# Editing a nanobody against a lipocalin-like protein

An arginine stands on a target loop, beside a patch of aromatic and aliphatic side chains bordered by acidic residues. The site belongs to a lipocalin-like domain-containing protein from Ignavibacteria, and the binder is a nanobody. Every structure and binding call here comes from prediction rather than measurement.

Target sequence: MNCFNSYFFLFLIFIAGNITAQSESSFNANFDLSRVEGVWIIDLRPTPDSEPYLKEFVIENIEGNSFSGIFYDTDFENGSFNLSWDKLYFAFTTKDASNTYFHSGYVEEEIMYGISFSPERSFTAPWRGKKND

Starting nanobody: EVQLVESGGGLVQPGGSLRLSCVGSGRLSDVFENGWYRQAPGQEPEFLARIFYDGIIDYADSVKGRFTISRDLAKSTVYLQMDYLKPEDTAVYYCNAALPWGFGDAWGQGTQVTVSS

Co-folded model of the target and the binder:
């Protein structure tokens, strides 16, 4: 009885170990956060057919996986990166007097891809950005 | 920054008509929602009409059928056609421009409309 329990326990550990054989963490080791910090020019047009509406997304004060900045002239302090994936994912919120706005996205090949959500205005839109050289 | 200037207010008799204009000194574009509001002395501001970012139009019940909002983006101008005016329509009228997610609303300084015999 004891020998079979030991083998059963080892099988569970082996299964868990096999799941992690291809670590996703190796993809984030090459992120250069100094290239992420700074000013991004983003296009906040509300529909694909709208005129471009270019604004700034400023990423600053990066500490570990946290950051602060400015999004469309609004300061925020709650920015969070997830560095464990194959892209640099981010999320943060902004507020005005009445509403909270939710923003998330990722950086891939020097292009920023974002999406914003305003539940109080029943509005969501994707946006894209490039680093201001 | 978009700056807005209203015009076309004045004194009119009951049953008359006025057309308000709101001209943007910066570019008005199809990314903005545009609206009209009014405020009478001692009262809270009242929503009247709005053009949403997708072109849908909404009216307050108090003015539906009498007021018409429109815009001409090539002229950076928003209009409010007001028909069958009543003394209760006496107020300062304001236009605005806003993005759907809210940041950076622009307001005009207002134009007075007085409906009186």
């Amino acid at each position: 009885m004891n020998c079979f329990n030991s083998y059963f326990f080892l099988f569970l550990i082996f299964i868990a170990g096999n799941i992690t054989a291809q670590s996703e963490s190796s993809f984030n080791a090459n992120f250069d956060l100094s290239r992420v910090e700074g000013v991004w020019i983003i296009d906040l047009r509300p529909t694909p057919d709208s005129e471009p509406y270019l604004k700034e997304f400023v990423i600053e004060n990066i500490e570990g996986n946290s950051f602060s900045g400015i999004f469309y002239d609004t300061d925020f302090e709650n920015g969070s990166f997830n560095l464990s994936w194959d892209k640099l994912y981010f999320a943060f919120t902004t507020k005005d007097a009445s509403n909270t706005y939710f923003h998330s996205g990722y950086v891939e090949e020097e292009i920023m891809y974002g999406i914003s959500f305003s539940p109080e205005r029943s509005f969501t839109a994707p946006w894209r950005g490039k680093k201001n050289d | 920054e978009v700056q807005l200037v209203e015009s076309g207010g004045g004194l009119v008799q009951p049953g008359g008509s006025l057309r308000l204009s709101c001209v943007g000194s910066g570019r008005l574009s199809d990314v903005f929602e545009n609206g009209w509001y009014r405020q009478a002395p001692g009262q809270e501001p009242e929503f009247l009409a709005r053009i949403f970012y997708d072109g849908i139009i909404d009216y307050a019940d108090s003015v539906k059928g009498r007021f018409t909002i429109s815009r001409d983006l090539a002229k950076s101008t928003v209009y409010l056609q007001m028909d069958y005016l009543k003394p209760e329509d006496t107020a300062v009228y304001y236009c605005n421009a806003a993005l759907p997610w809210g940041f950076g609303d622009a307001w005009g300084q207002g134009t007075q409309v007085t409906v009186s015999s």

Numbering runs sequentially along each chain, without an antibody scheme. Each candidate is built from and compared with the reference, the best design so far.

Initially, the binder's CDR3 places W101 against target L44, Y101, F123 and A125, while CDR1 lies along target P46 and S50 to Y53.

## R27→T and V31→F

As a variant of the reference, the R27→T, V31→F candidate is a weaker predicted binder. Binder R27 has no steady partner, whereas V31 rests against target P46 and Y53. Phenylalanine may be too bulky there, but the model cannot place the candidate reliably, and neither edit is tested alone.

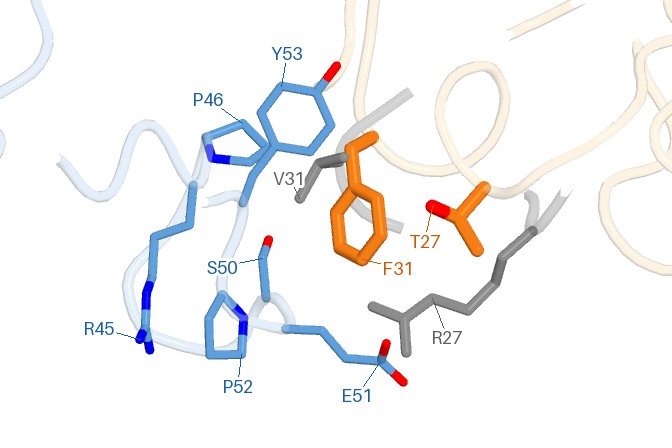
R27→T and V31→F near target P46, E51 and Y53, with old side chains gray, new ones orange and target residues blue. Only one of the repeated predictions is pictured each time, with dashes for its possible hydrogen bonds; only those that persist from model to model count as bonds in the text.

## L99→V and P100→D

For L99→V with P100→D, the computed verdict is neutral. The shorter valine only grazes target Y53 and Y72, which leucine lies against. Binder P100 contacts target F123 and hydrogen-bonds through its backbone to R121; aspartate instead meets target Y72, close to the like-charged D73. The pose shifts, and gains such as a hydrogen bond from binder R50 to the target R121 backbone may offset the losses. The reference stands.

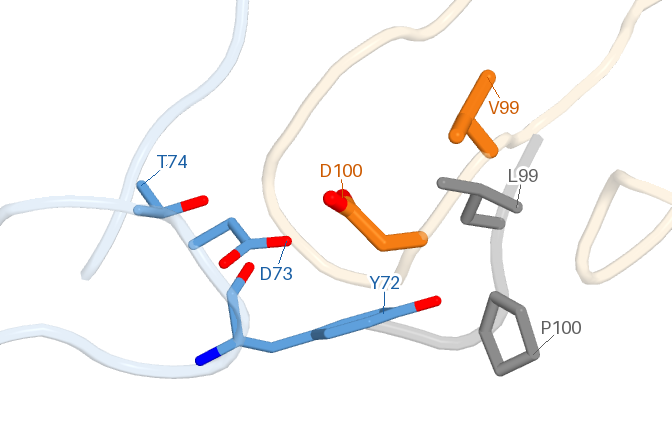
L99→V and P100→D near target Y72, D73 and T74, with the old binder laid onto the new pose.

## S29→F and D30→S

Evaluated together, S29→F and D30→S probably hurt predicted binding. Binder S29 hardly reaches target E51, while D30 touches target S50 and hydrogen-bonds to the E51 backbone. Serine removes a charge repulsion with E51 but may also give up that bond. With no dependable pose, the cause stays open.

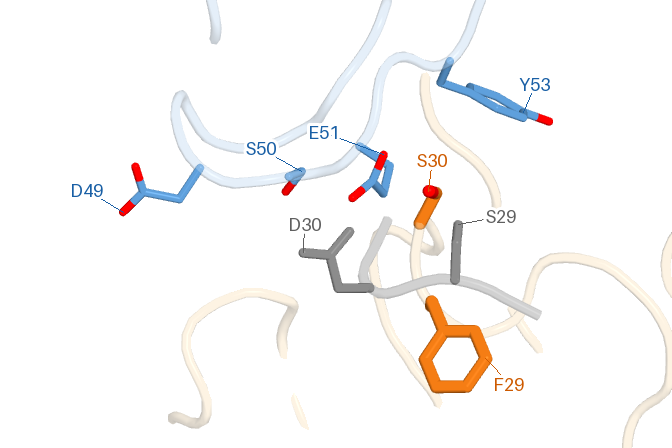
S29→F and D30→S beside target D49, S50, E51 and Y53.

## R27→G, F32→G, L99→M and G102→S

With R27→G, F32→G, L99→M and G102→S, binding drops sharply in the model. In the reference, binder F32 and L99 both lean on target Y53, and G102 skims target D96, Y101 and R121. Losing the aromatic ring and loosening CDR1 with glycines could both be costly, though no reliable complex emerges to confirm this.

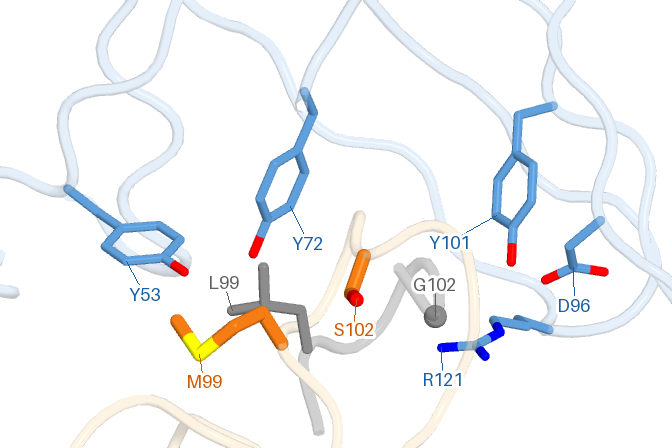
L99→M and G102→S among target Y53, Y72, D96, Y101 and R121.

## E33→F and L99→T

Modelled with the target, the E33→F, L99→T candidate appears to be a weaker binder. Binder E33 only brushes target R121, but phenylalanine removes a complementary charge there. Threonine puts a small polar group where leucine meets target Y53 and Y72. The pose is uncertain, and either edit could be responsible.

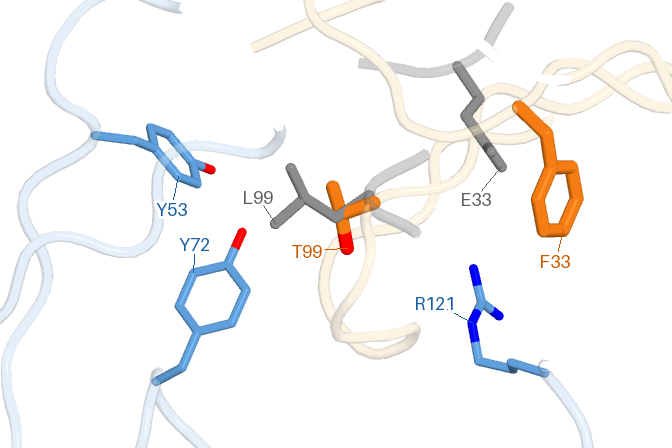
E33→F and L99→T near target Y53, Y72 and R121.

## D30→E and G102→D

The D30→E, G102→D candidate is predicted to bind far more weakly than the reference. Glutamate lengthens binder residue 30 while keeping its negative charge near target E51. Aspartate adds bulk and charge at binder 102, close to target D96. Repulsion or crowding is plausible, but the model finds no settled pose.

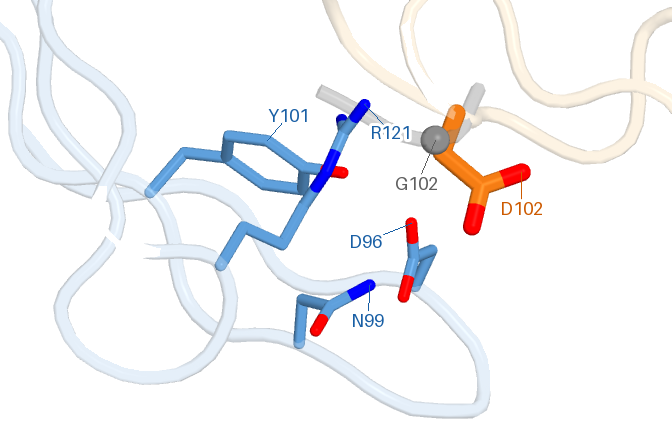
G102→D beside target D96, N99, Y101 and R121.

## W101→F and F103→G

For W101→F with F103→G, the computed verdict is favorable. Binder F101 keeps tryptophan's contacts with target L44, F123 and A125, loses those with target Y101, and reaches target R45, P46, S116 and W127. Binder G103 gives up phenylalanine's packing against target Y72, T74 and Y101. The smaller ring may seat better in the hydrophobic patch, perhaps helped by the room glycine leaves. Both edits enter the reference.

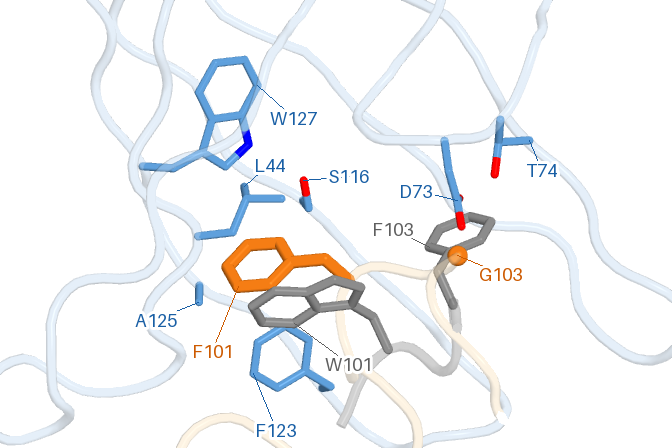
W101→F and F103→G with target L44, T74, S116, F123, A125 and W127.

## F101→P and D105→I

Together, F101→P and D105→I neither help nor hurt predicted binding. In a shifted pose, proline still meets target S116, F123 and A125 and adds Y101, though it loses others, including L44. Isoleucine forfeits binder D105's salt bridge to target R121 but also ends its repulsion with target D96. A compact nonpolar ring thus seems tolerable at binder 101. Neither edit is kept.

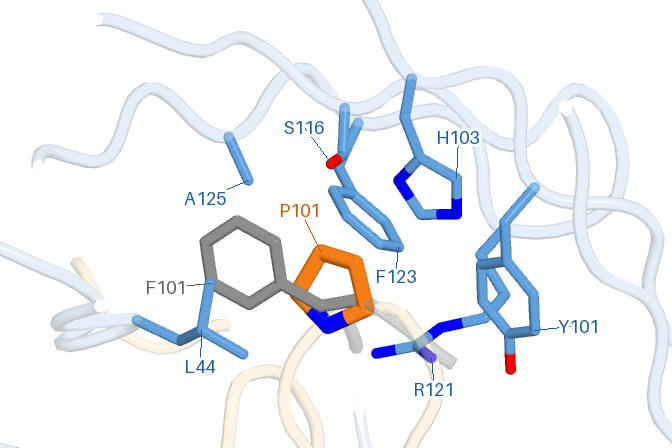
F101→P among target L44, Y101, H103, S116, F123 and A125.

## R27→Q, F32→G, L99→I and G103→D

With R27→Q, F32→G, L99→I and G103→D, modelled binding falls steeply. In this reference, binder R27 forms a salt bridge with target E51, which glutamine cannot retain. Glycine again removes the ring contacting target Y53, isoleucine reshapes the side chain against target L44, Y53 and Y72, and aspartate brings negative charge toward target D73 and D96. Without a trustworthy pose, these remain possible causes.

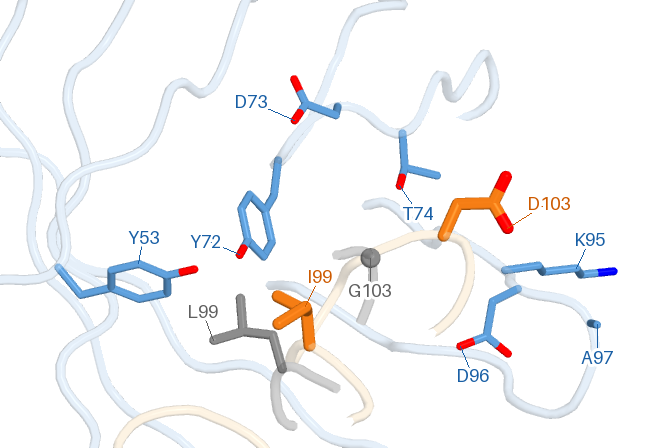
L99→I and G103→D near target Y53, Y72, D73, T74 and D96.

## S29→R and L99→A

In the modelled complex, the S29→R, L99→A candidate looks like a weaker binder. Binder R29 gains hydrogen bonds to the backbone of target E51 and P52, where serine has no steady contact. Alanine keeps target Y72 and the backbone bond to R121 but loses L44 and Y53. The pose also shifts, separating binder Y53 from target T47. The losses apparently outweigh the new bonds.

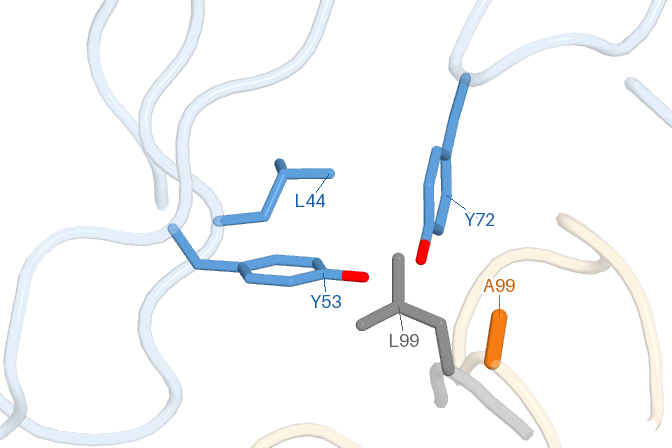
L99→A beside target L44, Y53 and Y72.

## F52→L and G104→E

Relative to the reference, the F52→L, G104→E candidate is a stronger predicted binder. In CDR2, leucine loses phenylalanine's faint touch on target R121. In CDR3, glutamate grazes target D73 where glycine grazes Y72. These marginal contacts do not explain the gain. Both edits are carried forward.

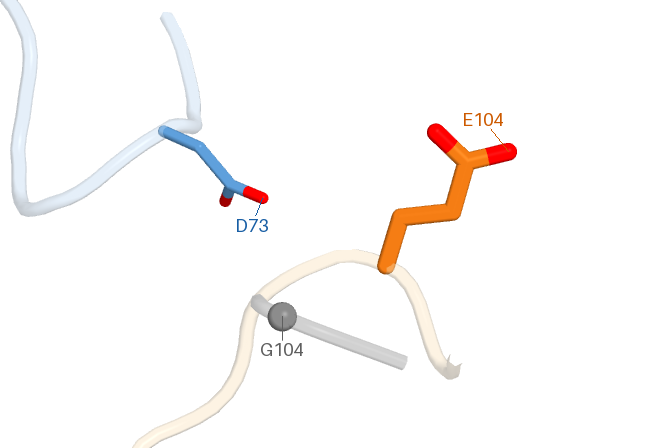
G104→E near target D73, with the old binder laid onto the new pose.

## D30→R and G103→K

For D30→R with G103→K, the computed verdict is strongly unfavorable. Positive charges look reasonable here, since binder D30 lies near target E51, and G103 near target D73 and D96. Yet the model cannot dock the candidate with confidence. The long side chains may not fit with the loops as they stand.

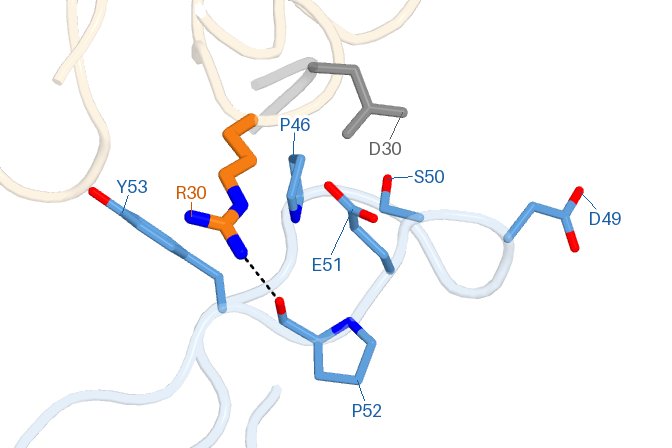
D30→R beside target P46, D49, S50, E51 and Y53.

## D30→R, A98→K, L99→G and G103→K

In combination, D30→R, A98→K, L99→G and G103→K help predicted binding, and all enter the reference. The pose shifts. Binder R30 leaves target S50 and E51 to lie on Y53, despite the like-charged K55 nearby. Binder K98 presses against target R121, which alanine scarcely reaches. Binder G99 sheds leucine's packing and makes a backbone hydrogen bond to that arginine. Binder K103 packs against target Y72 and hydrogen-bonds to its backbone and to T74.

This candidate differs from the preceding one only by A98→K and L99→G, so that pair accounts for the reversal. It may let CDR3 settle in a way that accommodates the long basic side chains.

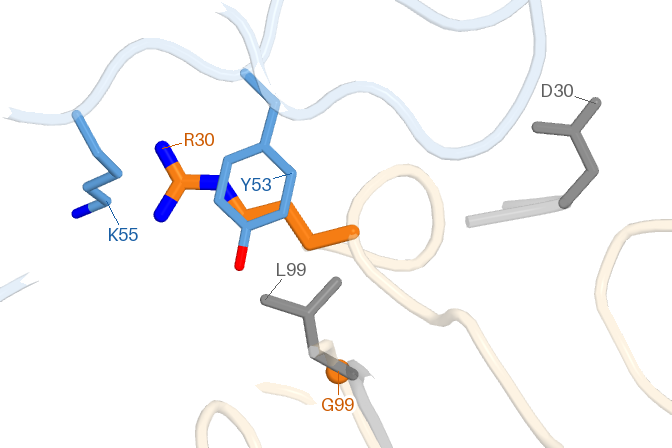
D30→R and L99→G near target Y53 and K55, with the old binder laid onto the new pose.

## R30→K, E33→D, L52→Y and G102→L

With R30→K, E33→D, L52→Y and G102→L, binding declines greatly in the model, and no clear pose remains. Lysine lacks the flat guanidinium group of the arginine lying on target Y53. Aspartate shortens the side chain now salt-bridged to target R121, and tyrosine enlarges the one touching target S122. Leucine may disturb the backbone bond from binder G102 to target Y101. Their separate effects are unknown.

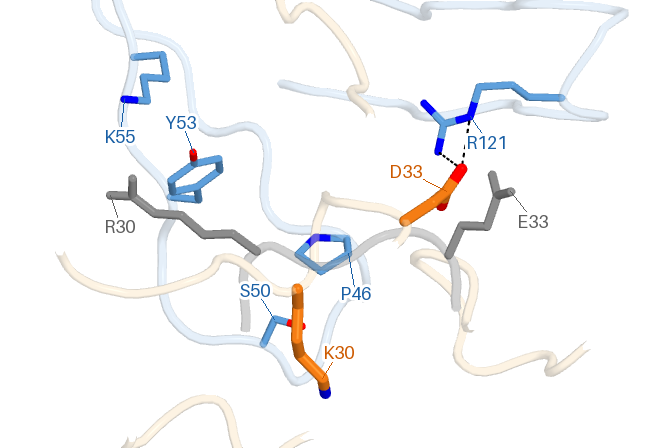
R30→K and E33→D near target P46, Y53, K55 and R121.

## S29→V and R50→H

Modelled against the target, the S29→V, R50→H candidate appears to be a much weaker binder. Binder residue 29 makes only glancing contacts either way. Binder R50, however, packs against target R121 and hydrogen-bonds to the E120 backbone, while the shorter histidine holds neither. CDR2 also loses contact with target S122 and T47. R50→H is therefore the likelier cause, although it is not isolated.

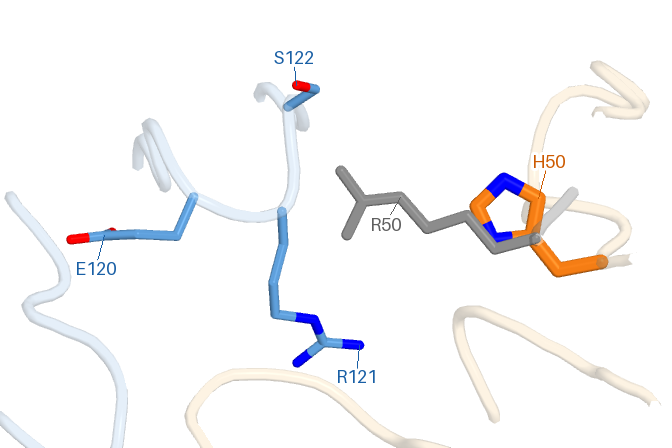
R50→H beside target E120, R121 and S122.

## The resulting design

The best design overall carries D30→R, F52→L, A98→K, L99→G, W101→F, F103→K and G104→E. It has a confidently modelled interface and is predicted to bind far better than the start.

Final nanobody: EVQLVESGGGLVQPGGSLRLSCVGSGRLSRVFENGWYRQAPGQEPEFLARILYDGIIDYADSVKGRFTISRDLAKSTVYLQMDYLKPEDTAVYYCNAKGPFGKEDAWGQGTQVTVSS

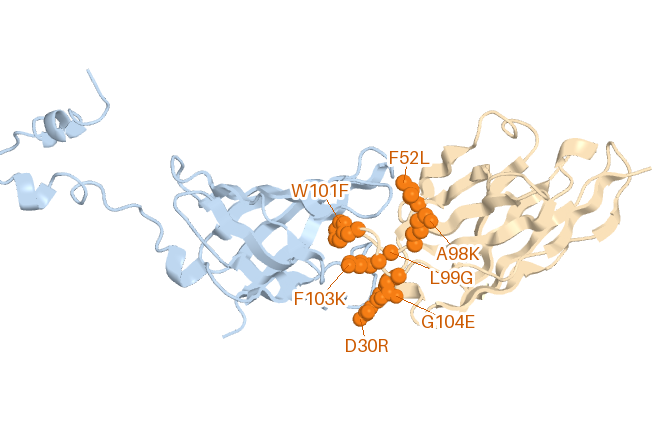
The final complex, with the target pale blue, the binder pale orange and side chains that differ from the start as orange spheres.

## What this target wants

The predictions favor a nonpolar ring at binder 101, where phenylalanine finally sits among target L44, F71, Y101, H103, S116 and F123. Aromatics at binder 32 and 53 cover target P46 and its surroundings. Around target R121, they favor an acid at binder 33, a long arginine at 50, and lysine at 98 paired with glycine at 99. That pair accommodates binder R30 against target Y53 and binder K103 against target Y72 and T74.

The predictions disfavor installing R30 and K103 together without that pair. They also caution against stripping the ring from binder 32, shortening R50 or adding a side chain at 102, although each of these warnings rests on candidates with several edits.